Biochemist: The site takes in the very last residue of the target, a leucine closing a strand. The target is a HipA N-terminal subdomain 1 domain-containing protein from Bacteroidota: MLKSLKKIFSNTSLNNTNEKFNLSSSKEEHVFVLKYNNHLIGTLKYFNNEWVFYYSDWFKNQNEFRHLLEFPNKEKEYKTKELWPFFSNRIPSIKQPKMQVYLEENANKVNTVDLLEKFGTYSVNNPYKLELAL

The starting binder is this nanobody: QVQLVESGGGLVQPRGSLRLSCAASGFISRIYLTSWYRQAPGKEREMVSTISRSGRNINYSDSVKGRFTISRDNAKNTVYLHMNSLKPEDTAVYYCNAVYDRKEPWGQGTQVTVSS

Predicted starting complex, target first:
Amino acid sequence: MLKSLKKIFSNTSLNNTNEKFNLSSSKEEHVFVLKYNNHLIGTLKYFNNEWVFYYSDWFKNQNEFRHLLEFPNKEKEYKTKELWPFFSNRIPSIKQPKMQVYLEENANKVNTVDLLEKFGTYSVNNPYKLELAL
Amino acid sequence: QVQLVESGGGLVQPRGSLRLSCAASGFISRIYLTSWYRQAPGKEREMVSTISRSGRNINYSDSVKGRFTISRDNAKNTVYLHMNSLKPEDTAVYYCNAVYDRKEPWGQGTQVTVSS
């Protein structure tokens, strides 16, 4: 369980016995949309072991909306290998019972995308809703 | 560019049913999320239902849960809203919306009228 969970939070895993099969799976694009009051704020993507975030055209034109703390330049496309705290903080710690139950039910075969889909819709720290779109 | 065209609106009796269609054309491979919104006269546009491209994530507003069903047909590039148990309060112009890359294109709307 612990070893498997470390891989989940890194969202990077290579399998030396089925590299072609795993690469095909790990090369699937996953897309989340970040919304507020029915407006698209930005897009979070995961592809080829990399997270990408960028703001929507609508949000870039909103003078009264403060940028998100981790994304101060509204014109930039942000990239990283480890999910930003704005998103990762939506995922319960491994110590929480709901996380332990979820992991037991899924035989510890979950990745960060799965966790973000299951737990990441709402945040206690901000009003932005995150939904899996692709 | 992506274009959305709604159809299927009309006049219907209370407790009746309608199916709305949102047909997408253009660079549709980049559509991530498709949604139905509605706007009654003098009111703000409100979300009715959303469906992800994969079909795995579906949401409904509380006012339509249990009565409306959203679905998609990827072969026809069409998203449907099946509306059952219609009430006069459901009278509105229904709009299709999509998240397309950094943009949110809208259709022109289709009128649904539920007689009182």

Both are numbered sequentially, without an antibody scheme. How are candidates judged?

Structural biologist: Each is compared with the parent sequence, the best design so far. All structures and outcomes are computed, with no experimental confirmation.

Biochemist: What does R56H do in the binder's CDR2?

Structural biologist: Predicted binding is essentially unchanged. Arginine forms a salt bridge with target E117, whereas histidine finds no lasting partner, so the bridge looks dispensable. The parent sequence stays.

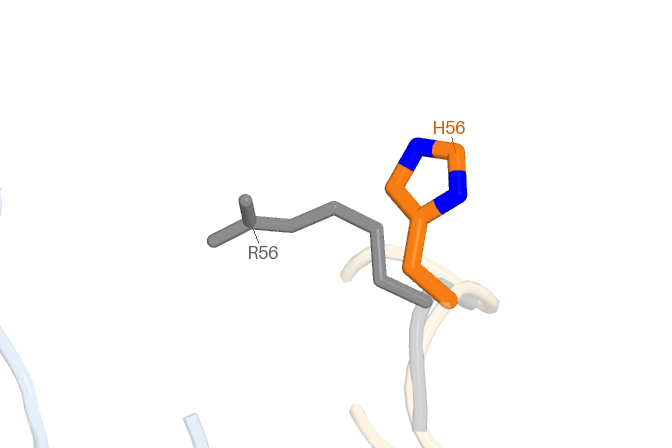
R56H, with the old side chain gray and the new orange; target residues, blue in these close-ups, are too distant to appear. Throughout, dashed lines are the polar contacts of just the one model drawn; the description keeps to bonds found in a majority of the models.

Biochemist: And E104K, in CDR3?

Structural biologist: It is predicted to weaken binding. Glutamate pairs with target K35, rests against L40 and hydrogen-bonds to its backbone. With lysine the binder has no reliable placement, perhaps because two positive charges would meet.

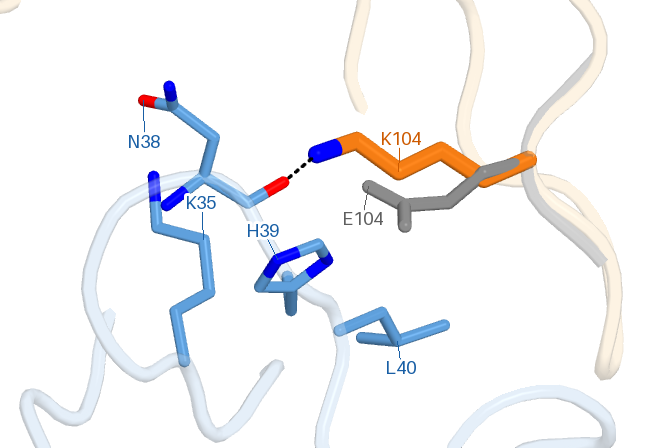
E104K beside target K35, N38, H39 and L40.

Biochemist: What about T50I/S52D, both in CDR2?

Structural biologist: Predicted binding is greatly reduced. Binder T50 only grazes target E131, while S52 sits against A133. The candidate's pose is uncertain. Extra bulk or an acid near E131 could be responsible, but the changes cannot be separated.

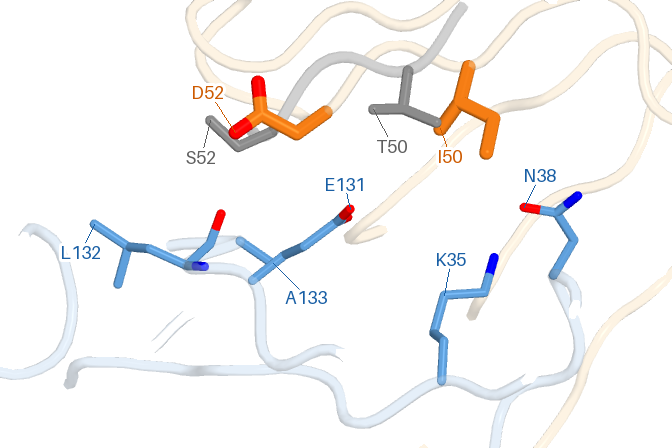
T50I/S52D with target K35, N38, E131, L132 and A133.

Biochemist: And R56I, in CDR2?

Structural biologist: Predicted binding stays about level. Isoleucine gives up the salt bridge to target E117 without a steady replacement, again suggesting that this pairing contributes little.

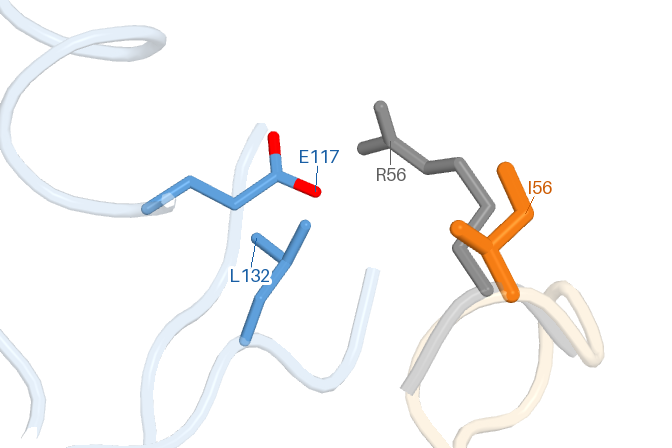
R56I near target E117 and L132.

Biochemist: How does R102L fare in CDR3?

Structural biologist: It is predicted to impair binding severely. Arginine lies against target Y54, forms a salt bridge with E77 and shares a backbone hydrogen bond with D57. Leucine yields no dependable pose. Arginine's reach and charge probably outweigh its closeness to the target's positive K60. The starting binder remains the parent sequence.

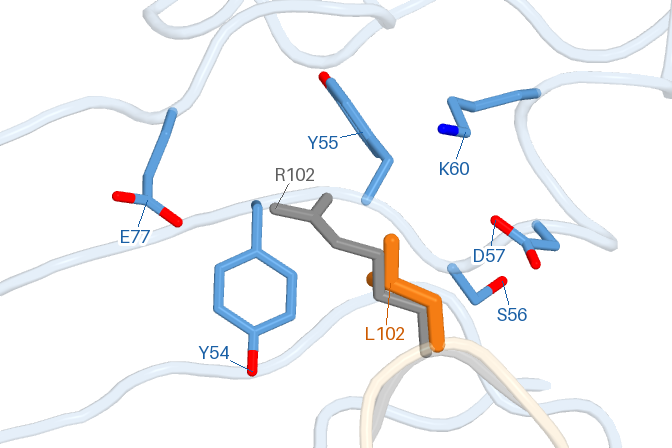
R102L with target Y54, D57, K60 and E77.

Biochemist: What does R56K do?

Structural biologist: It leaves predicted binding much the same. Lysine keeps the positive charge, yet this shorter side chain does not hold on to target E117. Three different replacements now lose that bridge at no evident cost.

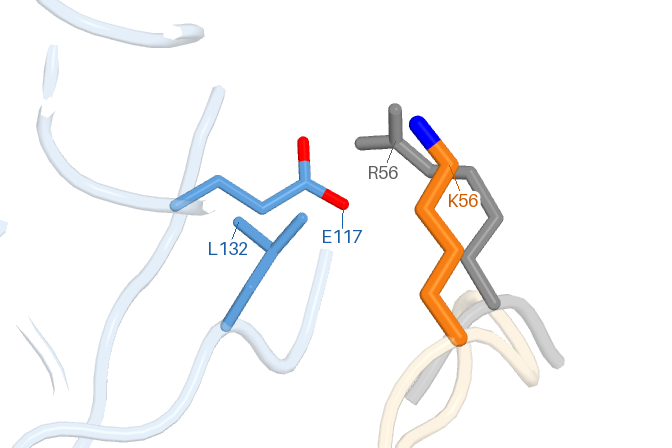
R56K near target E117 and L132.

Biochemist: What about Y32L/R102P, spanning CDR1 and CDR3?

Structural biologist: The pair is predicted to weaken binding sharply. Binder Y32 lies against target V31, K45 and L134 and hydrogen-bonds to K45. This candidate removes both that ring and the arginine that reaches target E77, and it cannot be placed reliably. Proline may also distort the loop.

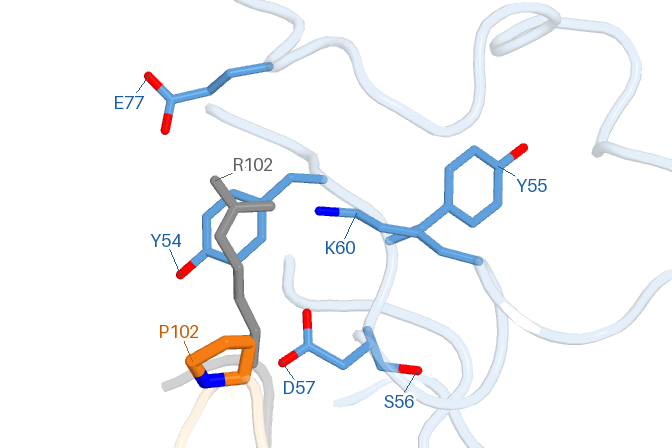
R102P with target Y54, D57, K60 and E77.

Biochemist: And Y32K/N59H, in CDR1 and CDR2?

Structural biologist: Predicted binding falls steeply, with no trustworthy pose. Binder N59 only brushes target E131, so suspicion falls on trading the tyrosine ring for a positive charge near target K45, though neither change is isolated.

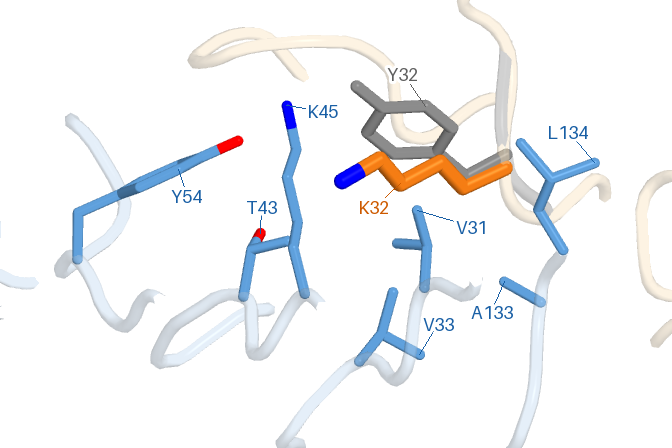
Y32K with target V31, V33, K45 and L134.

Biochemist: How does Y32W/L33V fare in CDR1?

Structural biologist: Predicted binding is roughly unchanged. Tryptophan keeps the contact with target V31 and adds T43, but loses K45 and L134. Binder L33 only skims the target, while its valine replacement meets A133. Another aromatic at binder position 32 seems tolerable in this pairing, but neither change is kept.

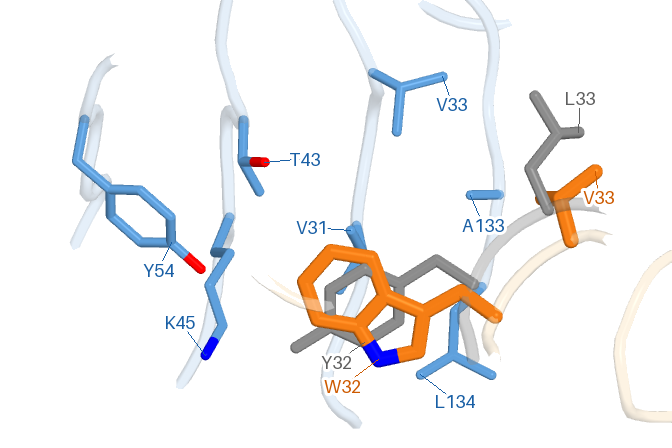
Y32W/L33V with target V31, T43, K45 and A133.

Biochemist: What does Y32L do alone?

Structural biologist: It is predicted to impair binding, and the pose becomes uncertain. Leucine offers neither a flat ring for target V31 nor a hydroxyl for K45, so hydrophobicity alone appears insufficient.

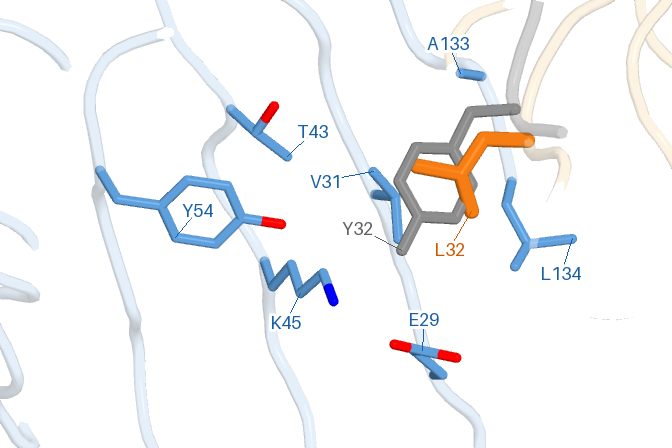
Y32L with target V31, T43, K45 and L134.

Biochemist: And E104Q, in CDR3?

Structural biologist: It is predicted to improve binding and joins the parent sequence. Glutamine loses the salt bridge to target K35 but keeps both interactions with L40, adding contact with H39 and a hydrogen bond to the N38 backbone. Elsewhere, binder N57 gains a hydrogen bond to target E117. An amide can both donate and accept hydrogen bonds, which may suit this stretch of backbone better than glutamate or lysine does.

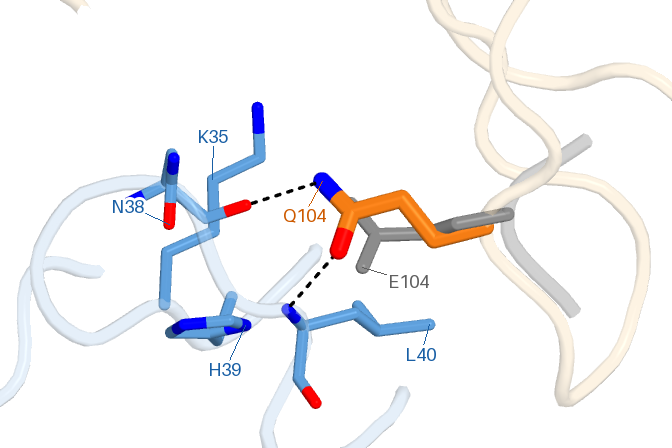
E104Q beside target K35, N38, H39 and L40.

Biochemist: What about N57P/D101S, in CDR2 and CDR3?

Structural biologist: Predicted binding is much reduced. In the parent sequence, binder N57 hydrogen-bonds to target E117 and leans on L132, while binder D101 lightly touches target L40, T43 and Y54. The candidate has no settled pose. Proline might disrupt CDR2, but either change could contribute.

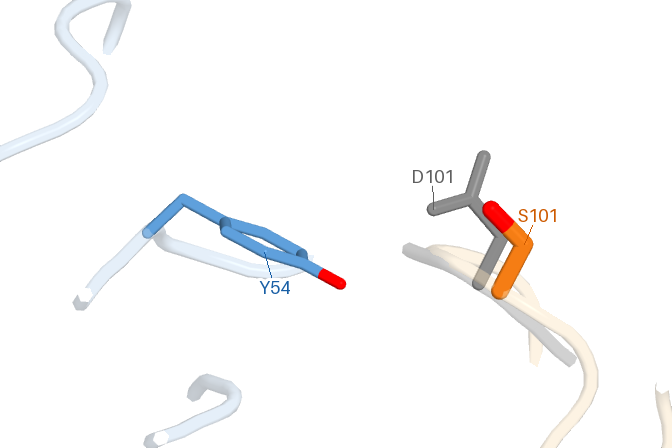
D101S beside target Y54.

Biochemist: How does G55E fare in CDR2?

Structural biologist: Predicted binding hardly moves, so the change is not kept. Neither residue steadily touches the target. Elsewhere, target E117 switches partners from binder N57 to R56, and binder Y32 regains its hydrogen bond to target K45.

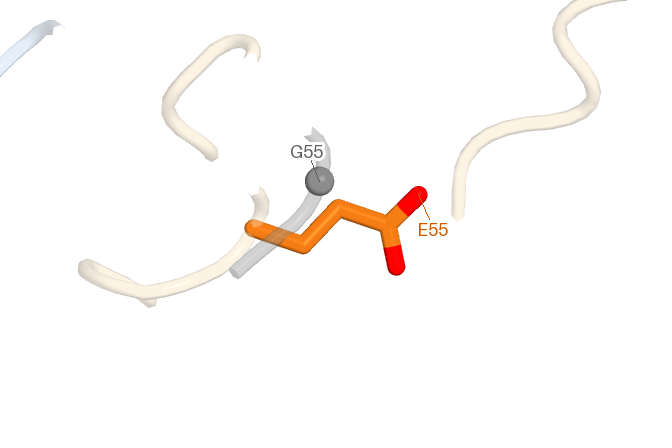
G55E, with no target residue near enough to draw.

Biochemist: And R53L, in the same loop?

Structural biologist: It is predicted to strengthen binding and is carried forward with E104Q. Both arginine and leucine lie against target L134 and share a backbone hydrogen bond with A133. Binder N57 trades its earlier contacts for a hydrogen bond to the target's L132 backbone. Leucine may be a better nonpolar partner for L134, but the contacts do not clearly explain the gain.

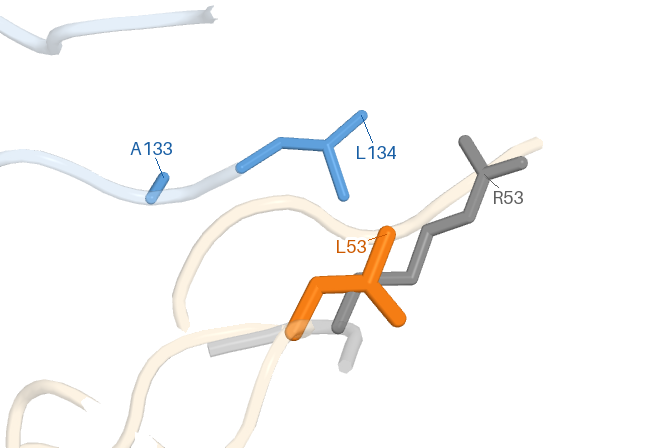
R53L beside target A133 and L134.

Biochemist: What about L33F/G55E, in CDR1 and CDR2?

Structural biologist: Predicted binding is greatly improved, and both changes enter the parent sequence. Where leucine only grazes target V33, K35 and E131, phenylalanine settles against V33, E131, L132 and A133. Binder Y32 and S54 gain contacts with target A133, although binder Y37 loses its hydrogen bond to target K35 and binder W106 leaves target N38.

Binder E55 still has no steady partner, and G55E alone is neutral in an earlier parent sequence. The likelier cause is therefore the ring, filling space that leucine leaves open.

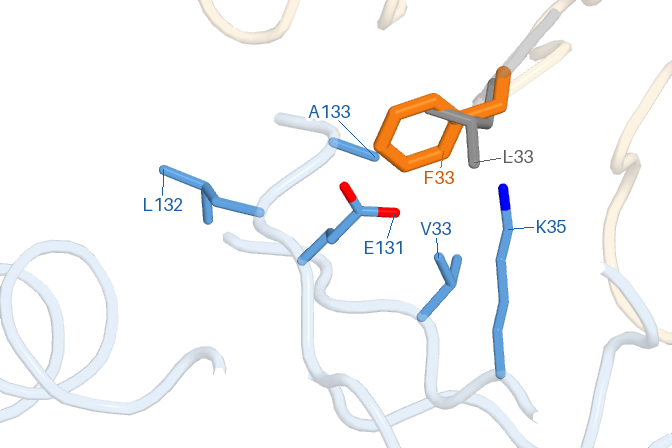
L33F with target V33, K35, E131, L132 and A133.

Biochemist: What does I28T do in CDR1?

Structural biologist: Predicted binding is effectively unchanged. Neither side chain makes lasting contact with the target, and isoleucine stays.

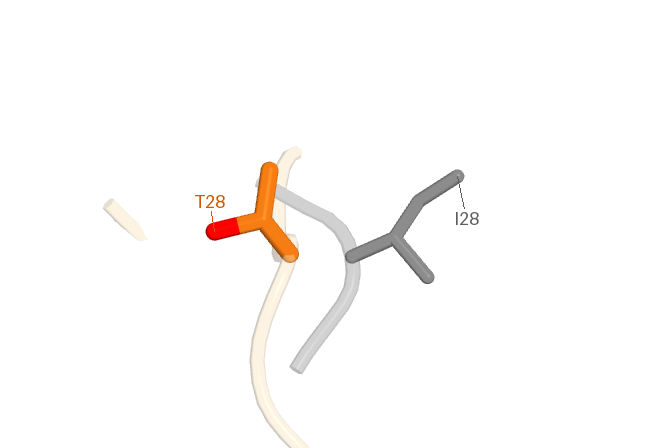
I28T, with no target residue close enough to show.

Biochemist: And F33Y?

Structural biologist: It is predicted to weaken binding. Tyrosine still meets target V33, E131 and A133 and adds a hydrogen bond to E131, but loses L132. That bond may not repay the cost of stripping water from the hydroxyl and fitting it in. Phenylalanine stays.

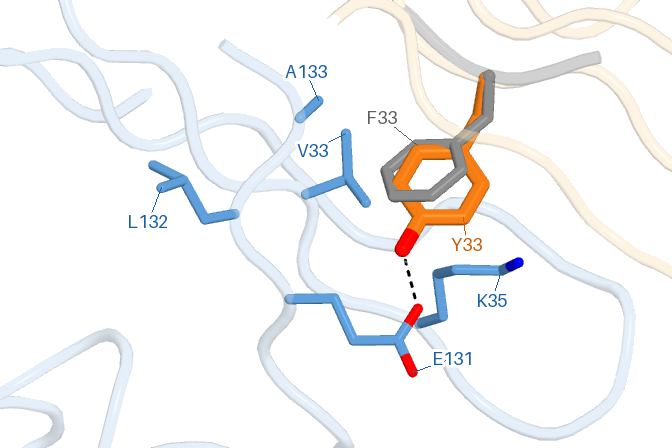
F33Y with target V33, K35, E131, L132 and A133.

Biochemist: How does S52R fare in CDR2?

Structural biologist: Predicted binding is reduced. Arginine retains serine's contact with target A133 and adds a hydrogen bond to the L132 backbone. However, binder L53 and S54 lose their backbone pairing with target A133, and binder R56 loses its bridge to target E117. The larger side chain probably pushes the loop off the strand.

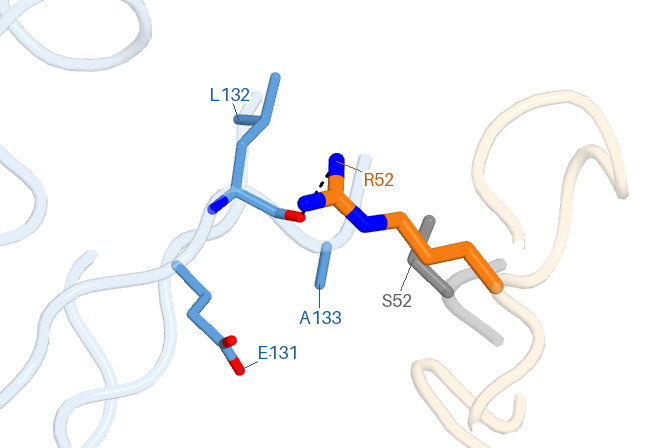
S52R beside target E131, L132 and A133.

Biochemist: Which design is best overall?

Structural biologist: The one carrying L33F/R53L/G55E/E104Q, which has a confidently modelled interface and is predicted to bind far better than the start: QVQLVESGGGLVQPRGSLRLSCAASGFISRIYFTSWYRQAPGKEREMVSTISLSERNINYSDSVKGRFTISRDNAKNTVYLHMNSLKPEDTAVYYCNAVYDRKQPWGQGTQVTVSS

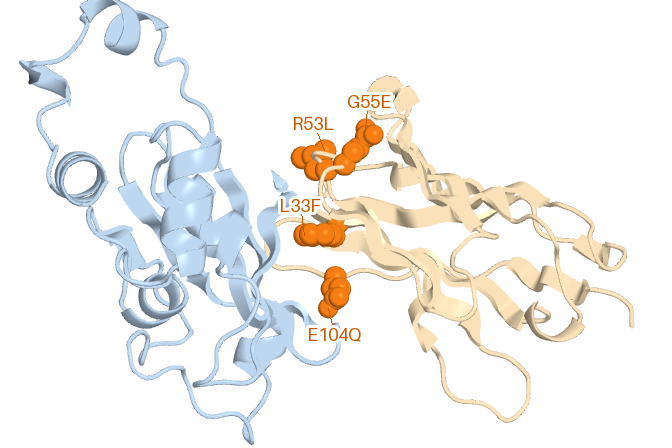
The final complex, with the target pale blue, the binder pale orange and the changed side chains as orange spheres.

Biochemist: So what does this target want from a binder?

Structural biologist: The predictions favor aromatic rings in CDR1: Y32 against target V31, V33 and A133 with a hydrogen bond to K45, and F33, without a hydroxyl, spanning target V33 and the terminal strand. In CDR2 they favor a small residue at position 52 and leucine at 53 beside target L134, with the backbones of binder 53 and 54 paired to target A133. In CDR3 they favor R102, reaching target Y54 and E77, and a neutral amide at 104 for the backbone of target N38 and L40.

Binder positions 28, 55 and 56 tolerate the changes tried. The predictions argue against leucine at 32 or 102, lysine at 104, and bulk at 52 that gains one hydrogen bond at the expense of the backbone pairing.